# Side-chain substitutions in a minibinder against NuoE

A helical phenylalanine, met by several binder side chains at once, stood out in the site on the target, bacterial NADH-quinone oxidoreductase subunit NuoE. The binder was a helical protein of 94 residues. All structures and effects on binding were computed, not measured.

Target sequence: MLPEQIRAELEIRIAEADHPQELAVDVMLAFQEAAGYLSERALETAAAMLKMHSLEIEEIATFYTFIYREPVGRNVIHVCDSVICWLDGSESLMDYICRKLGIAPGQTTADGKFTLLPACCLGYCDRSPAMMINRKVYGHLSRDRIDDILARFEREEPA

Starting design: GSHSFSSENFEKLLDIAENAEDLLLQFDSLKAEVDDDDDDDRDELDYYTNLFKRAAHYFQRAKRRGNPSLMLAFAAEMHYIRREFFKVIRRRLQ

Structure prediction before any mutation:
């Protein structure tokens, strides 16, 4: 599940920490890096390593929008799921991106390059229209700007 | 039995989390000093500000429920987010 070297490094950090709960996100991200998402089994293993209850790990995972509980594509697009993210009053940002990529919210493109997820609006919409790709926020979006941004990610080679 | 936790380290971490409102005011002041015509740079500062607010909310939920493990986890994340916010600020002042 984890590469042996990574697990050994995490176990040492946990043993040395005064409060190993501080490492909960680091441990979850290590599992996610290895498998592409945080599976239920990985979540249970992380809880055991940290001597925390699985429900506590679940709550921390829910806090982070970049911890994925299902498999995702190489690039994850988060779009505010409120009605305040509009491109021109007749089409929402979510609708345009769904149409552009040929998928519904929560789905991954057939080539595996993009997953589209609704996200809780945490103030991004004061720079509306805005989206987040992976961990970078892009604001003041237009159709042309969206197309340019997505084209940059499409030029990247698969791993 | 006795507890092995260092009360000073625990209190220090909690004190950082308890002062979240003051830190958010500082974040807003520092963002106002940065030129907001650069959309990409301002978006990064807004991201960390919003993430800090969210972490503070989860910390308060853990506190209301009396769960010290979650309080510690979210306090640690608030500290990390604050450090990342100030890294962006320092980069832009260079």
């Amino acid at each position: 599940m984890l590469p042996e070297q990574i697990r050994a490094e995490l176990e040492i950090r946990i043993a040395e920490a005064d409060h190993p709960q501080e490492l909960a996100v680091d441990v979850m991200l290590a599992f996610q890096e290895a498998a592409g998402y945080l599976s239920e089994r990985a979540l249970e293993t992380a809880a055991a390593m940290l001597k925390m209850h699985s429900l506590e790990i679940e709550e921390i995972a829910t806090f982070y929008t970049f911890i994925y509980r299902e498999p995702v594509g190489r690039n994850v697009i988060h779009v505010c799921d409120s009605v305040i993210c509009w491109l021109d009053g007749s089409e929402s940002l979510m609708d345009y991106i769904c149409r552009k990529l040929g998928i519904a919210p929560g789905q991954t493109t057939a080539d595996g390059k993009f997953t589209l997820l609704p996200a809780c609006c945490l103030g991004y919409c004061d720079r509306s229209p805005a989206m987040m790709i992976n961990r970078k926020v892009y604001g003041h979006l237009s159709r042309d700007r969206i197309d340019d941004i997505l084209a940059r990610f499409e030029r990247e080679e698969p791993a | 039995g006795s507890h092995s936790f260092s009360s000073e380290n625990f209190e220090k971490l909690l004190d950082i989390a308890e002062n979240a409102e003051d830190l958010l005011l500082q974040f807003d002041s520092l963002k106002a000093e940065v030129d907001d015509d650069d959309d990409d740079d301002r978006d990064e500062l807004d991201y960390y500000t919003n993430l800090f607010k969210r972490a503070a909310h989860y910390f308060q939920r853990a506190k209301r429920r009396g769960n010290p493990s979650l309080m510690l986890a979210f306090a640690a994340e608030m500290h990390y987010i604050r450090r990342e916010f100030f890294k962006v600020i320092r980069r832009r002042l260079q």

Binder helices 2 and 3 covered that phenylalanine, F63, and nearby I60, while the acidic start of helix 2 lay near target R127. Each variant was built on, and compared with, the best design so far, called the reference. Substituted residues always belong to the binder and their contact partners to the target.

## 1. A55K, Y58L and N67Q

In helix 2, A55 rested against target F63, and Y58 against E59 and F63. Loop residue N67 hydrogen-bonded to E56. Computed binding went down sharply, and the starting design remained the reference. The variant could not be placed reliably on the target. Crowding F63 with a lysine while removing an aromatic neighbour may have contributed.

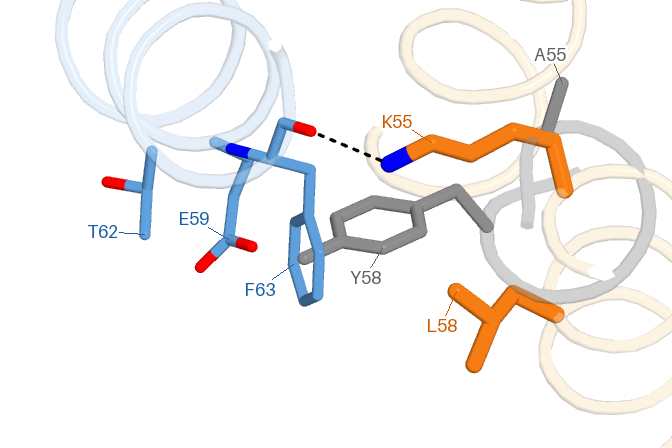
Y58L and A55K, with old side chains in gray, new ones in orange, and target E59, T62 and F63 in blue. Only one of the repeated predictions is pictured each time, with dashes for its possible hydrogen bonds; a bond that most other predictions lack is treated as absent in the text.

## 2. D40E, L70Y and F74L

D40 in helix 2 grazed target K136. In helix 3, L70 lay against E56 and I60, and F74 against I60 and F63. By the model, this variant was far less likely to bind, and no dependable arrangement emerged. Enlarging one side chain and shrinking another plausibly spoiled the fit around target I60.

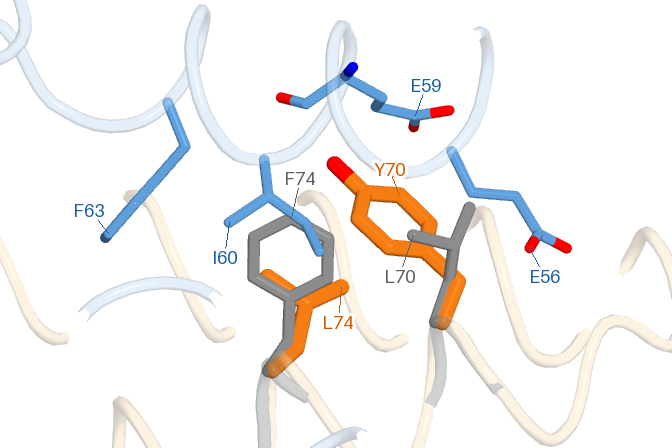
L70Y and F74L, overlaid on the earlier pose, near target E56, I60 and F63.

## 3. D38N, D40E and E44Q

Loop residue D38 and helix 2 residue E44 had no steady partners, and D40 only brushed target K136. The modelled interaction became much stronger, making this variant the reference.

E40 formed salt bridges with target K136 and R152 and lay against Y138. Q44 hydrogen-bonded to the backbone of R135 and V137 and contacted K136, while N38 skimmed H140. Binder D43 also gained a salt bridge with R145. Glutamate's extra methylene probably brought its charge within reach of the basic residues, and glutamine can donate hydrogen bonds to backbone carbonyls as glutamate cannot. The individual contributions were not separated.

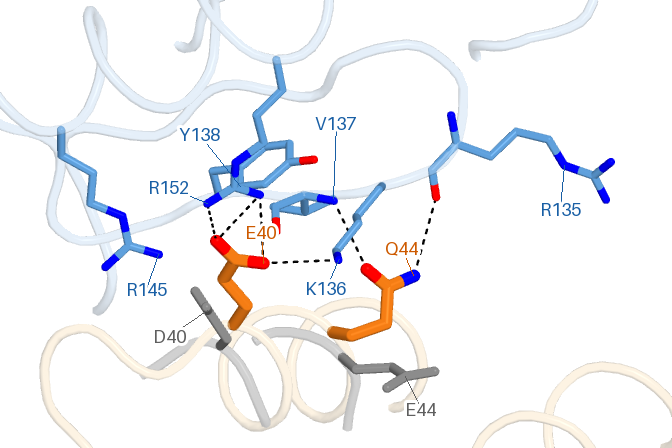
D40E and E44Q with target R135, K136, V137, Y138 and R152.

## 4. F5Q, E40A and L51V

F5, in the N-terminal loop, lightly touched target E22. E40 paired with K136 and R152, and L51 in helix 2 sat against F63 and Y64. The set was predicted to be very harmful. Q5 and A40 had no lasting contacts, and V51 scarcely reached F63. Lost salt bridges and thinner hydrophobic packing were both likely causes.

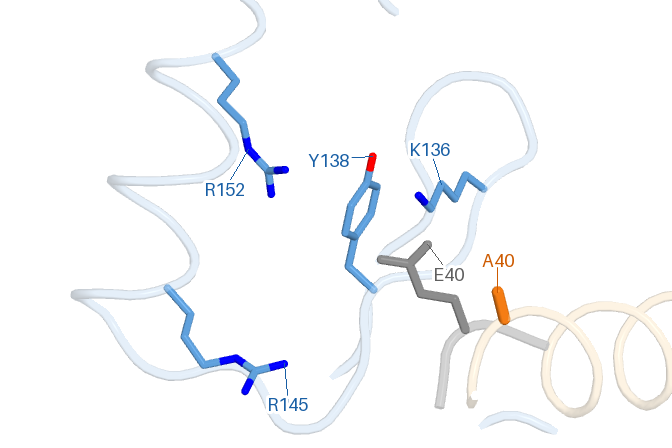
E40A beside target K136, Y138, R145 and R152.

## 5. N38G, A55S, F74V and I81N

A55 and F74 both contacted target F63, with F74 also on I60. N38 grazed H140, and I81 in helix 3 grazed Y64. Computed binding fell steeply, leaving no trustworthy pose. Smaller or more polar side chains probably covered the target's hydrophobic patch less well.

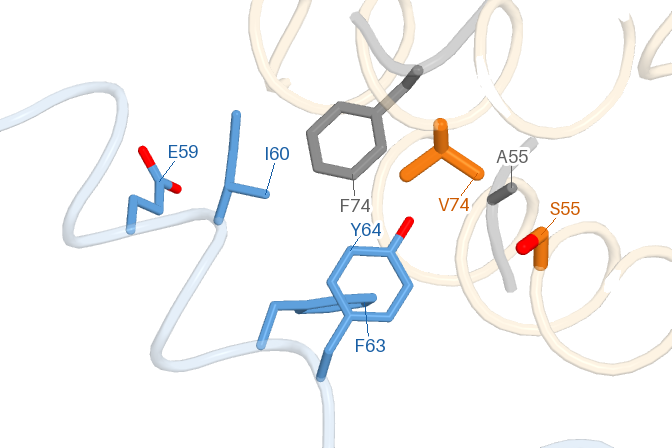
F74V and A55S near target I60, F63 and Y64.

## 6. F10M, R65A and L70T

F10 in helix 1 leaned on target H19, R65 in helix 2 formed a salt bridge with E59, and L70 met E56 and I60. These substitutions were predicted to be severely damaging. The binder's position became uncertain, perhaps because alanine removed a charge pair and the short, polar threonine could not replace leucine's packing.

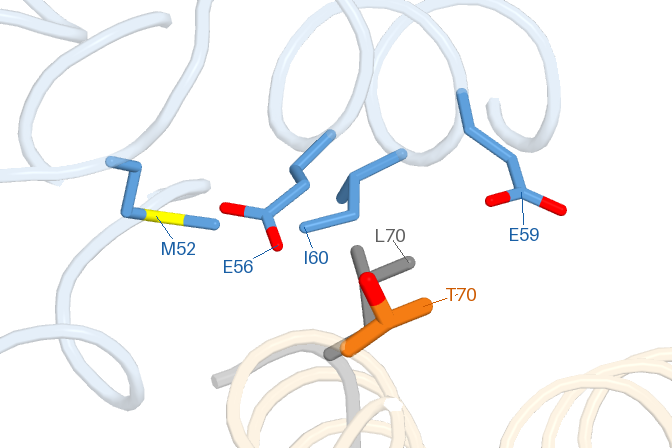
L70T among target M52, E56, E59 and I60.

## 7. F5W, F10A, R42A and F74S

F5 brushed target E22, F10 contacted H19, R42 in helix 2 lay against the like-charged R127, and F74 covered I60 and F63. The modelled interaction weakened greatly. In a shifted pose, W5 reached target Q21, M52 and E56, but A10 lost H19, S74 kept only F63, and binder L51 left F63. The tryptophan's new contacts apparently could not offset the loss of two aromatic rings elsewhere.

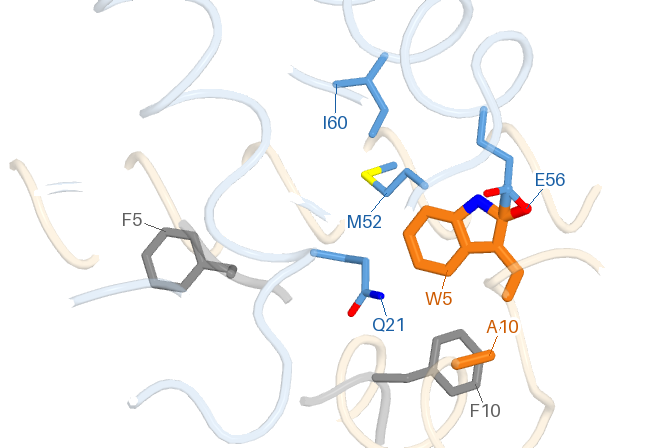
F5W and F10A, with the old binder overlaid on the new pose, near target Q21, M52 and E56.

## 8. N38D, R42L, L51E and Y58G

N38 skimmed target H140, R42 adjoined R127, and L51 and Y58 both met F63, with L51 also on Y64. The model rated the variant much less likely to bind. The binder moved, leaving E51 in marginal contact with target F66 and G58 with F63, while binder A55 lost F63 and F74 lost I60. Adding a charge and deleting a ring beside the aromatic patch probably undid its packing.

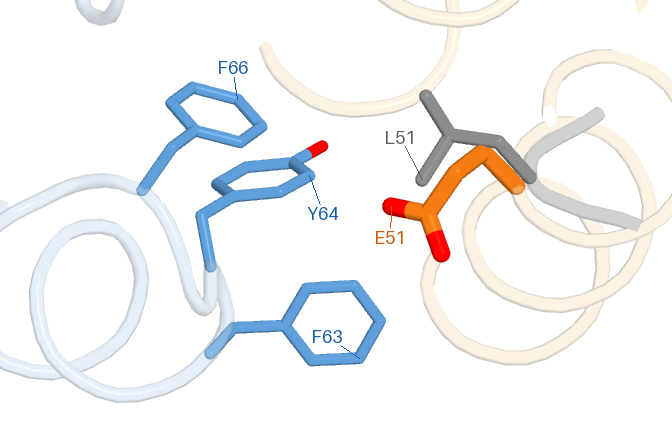
L51E with target F63, Y64 and F66.

## 9. S7H, E40D and D43K

Loop residue S7 lay at the edge of target D18 and E22. E40 paired with K136 and R152, and D43 paired with R127 and R145 and hydrogen-bonded to the G139 backbone. A large drop in computed binding followed, without a reliable pose. K43 was likely repelled by the target arginines, and the shorter D40 may have fallen short of its partners.

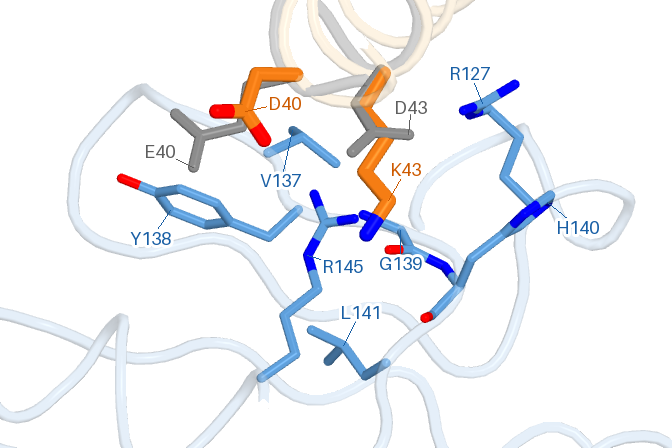
D43K and E40D, overlaid on the earlier pose, near target R127, Y138, G139 and R145.

## 10. F5L, L70M and E77R

F5 grazed target E22, and L70 contacted E56 and I60. E77 in helix 3 lay against V25 and Y64, hydrogen-bonding to the latter. The combination was predicted to be highly damaging, and the model did not settle on a placement. Arginine may have been too long for the space by target V25, or flexible methionine a poorer fit than leucine.

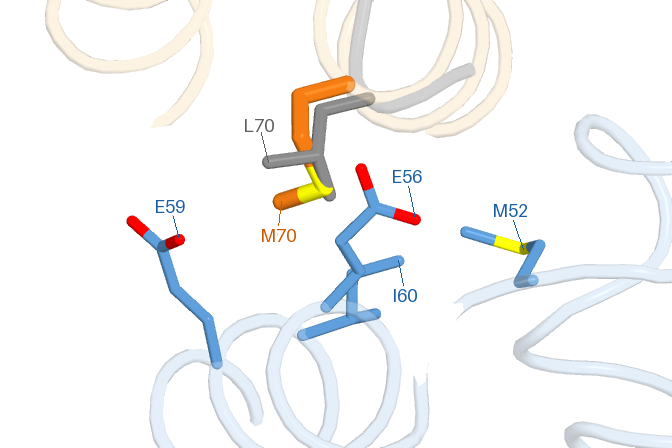
L70M beside target M52, E56, E59 and I60.

## 11. F10L, R42L, L51E and L72R

F10 touched target H19, and L72 in helix 3 touched H19 and Q21. R42 met R127, and L51 met F63 and Y64. The modelled interaction was far weaker. R72 hydrogen-bonded to H19 and the binder's N-terminus gained contacts, but L10 lost H19 and E51 hardly reached F63. As in variant 8, a carboxylate seemed ill-suited to this aromatic surface.

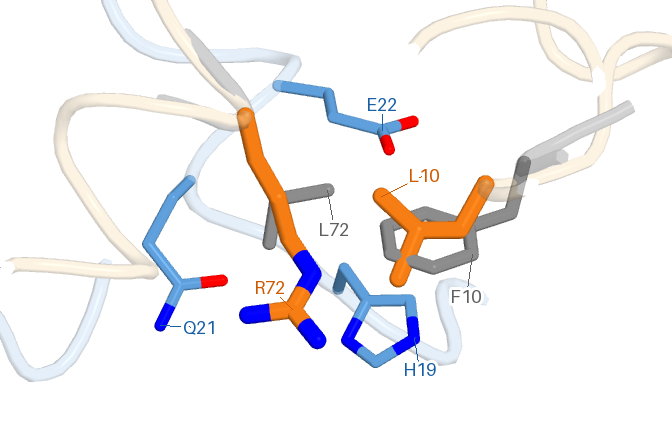
L72R and F10L with target H19, Q21 and E22.

## 12. V34I, R42L, D46A and E77I

Loop residue V34 had no steady partner. In helix 2, R42 and D46 both contacted target R127, the first as a like charge and the second through a salt bridge. E77 met V25 and Y64. Computed binding went up, and this variant became the reference.

L42 only brushed R127, A46 still rested against it, and I34 stayed clear of the target. I77 packed against V25 and F63, and binder Y47 gained a hydrogen bond to T65. Relief of repulsion and added hydrophobic cover may together have outweighed the lost salt bridge and hydrogen bonds. R42L had also appeared in variants 8 and 11, suggesting that their losses came from the accompanying substitutions.

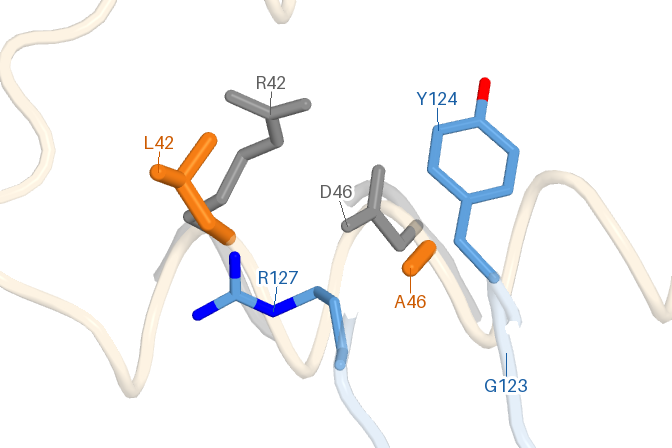
D46A and R42L near target G123, Y124 and R127.

## 13. L14I, D37P and F59Y

L14 in helix 1, D37 in a loop and F59 in helix 2 all lacked steady target contacts. The substitutions were predicted to be tolerated, with binding about unchanged, and were not carried forward. The P37 backbone hydrogen-bonded to target R127, while I14 and Y59 stayed off the interface. The main packing was presumably little disturbed.

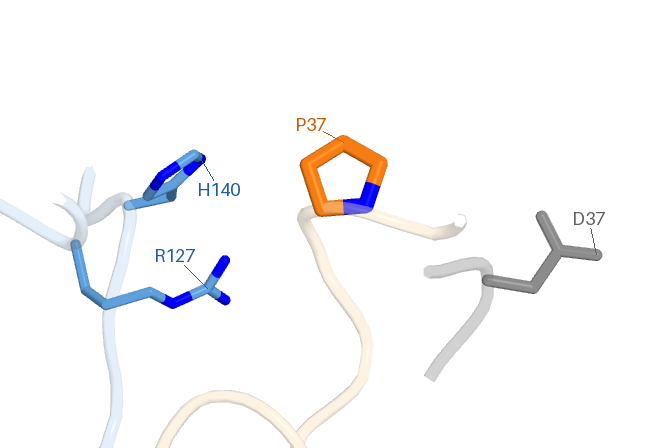
D37P, with the old binder overlaid on the new pose, beside target R127 and H140.

## 14. H3K, D37P and D39S

H3, near the N-terminus, lightly touched target R13 and D26. D37 had no steady partner, and the backbone of D39 in helix 2 hydrogen-bonded to R127. Binding became far less likely by the model, which found no convincing pose. Since D37P had been tolerated in variant 13, the other two changes were likelier causes, possibly because both made the binder more positive near target arginines.

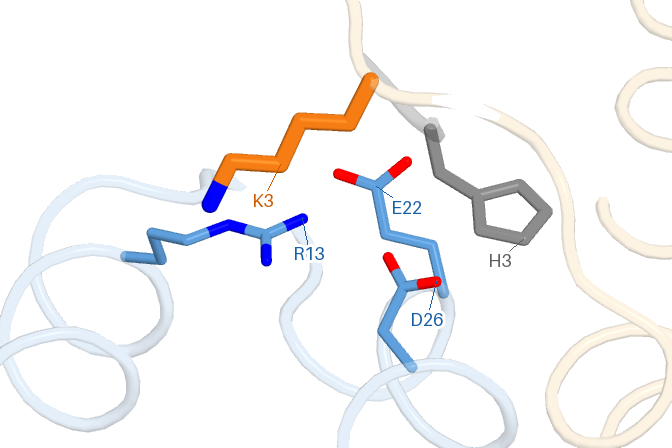
H3K, overlaid on the earlier pose, with target R13, E22 and D26.

## 15. F5K, L70N and A73H

In the reference, F5 rested on target E22, L70 on E56 and I60, and A73 in helix 3 on I60. Computed binding dropped heavily. The pose shifted, with K5 against target D18, H73 against E56 and N70 grazing E59. Binder R61 and R65 lost their salt bridges to E59. Polar or bulkier side chains probably displaced helix 3 from I60.

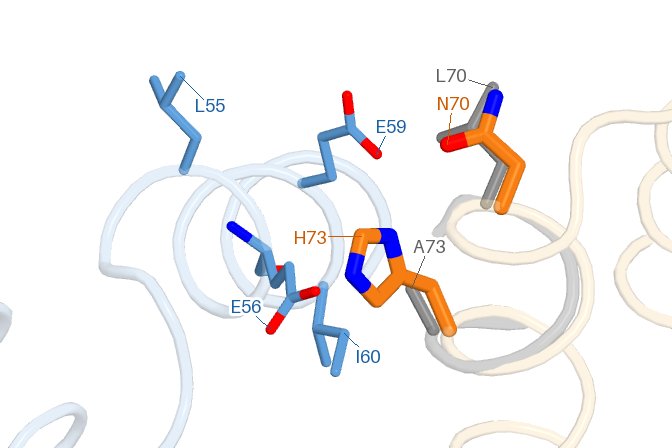
A73H and L70N, with the old binder overlaid on the new pose, near target E56, E59 and I60.

## 16. L42W, R54F, F74E and A76Y

In helix 2, L42 skimmed target R127 and R54 lay along F63. In helix 3, F74 covered I60 and F63, and A76 met E22. The set was predicted to be strongly harmful. In an altered pose, W42 contacted R127, F54 L122 and Y76 E22, while E74 hydrogen-bonded to Y64. Binder L51 and A55 both lost F63, plausibly because a charge had entered the hydrophobic cluster.

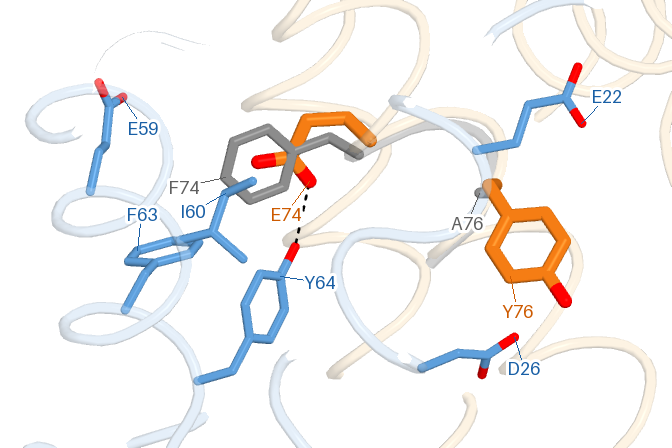
F74E and A76Y with target E22, I60, F63 and Y64.

## The final design and what the target favors

Variant 12 was the best overall and was predicted to be far more likely to bind than the start. It carried V34I, D38N, D40E, R42L, E44Q, D46A and E77I.

Final design: GSHSFSSENFEKLLDIAENAEDLLLQFDSLKAEIDDDNDEDLDQLAYYTNLFKRAAHYFQRAKRRGNPSLMLAFAAIMHYIRREFFKVIRRRLQ

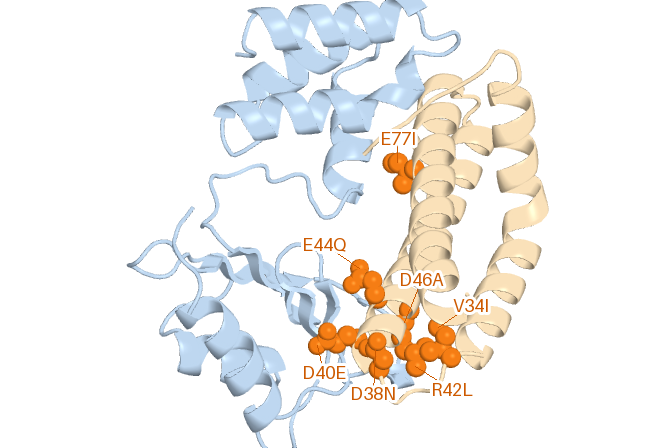
The final complex, with the target in pale blue, the binder in pale orange and side chains that differ from the start as orange spheres.

Because substitutions always came in groups, preferences at single positions are inferences. The predictions favor close hydrophobic cover of target V25, I60 and F63, supplied by binder L51, Y58, L70, F74 and I77, with small alanines at 55 and 73. Around this patch, binder R61 and R65 pair with E59, N67 hydrogen-bonds to E56, and F10 and L72 cover H19.

At the target's basic region, the predictions favor a long acidic side chain at binder position 40, an acid at 43 and a hydrogen-bonding amide at 44, with uncharged residues acceptable at 42 and 46. They argue against positive charge near target R127, against charged or polar replacements facing I60 and F63, and against resizing binder L70 or F74.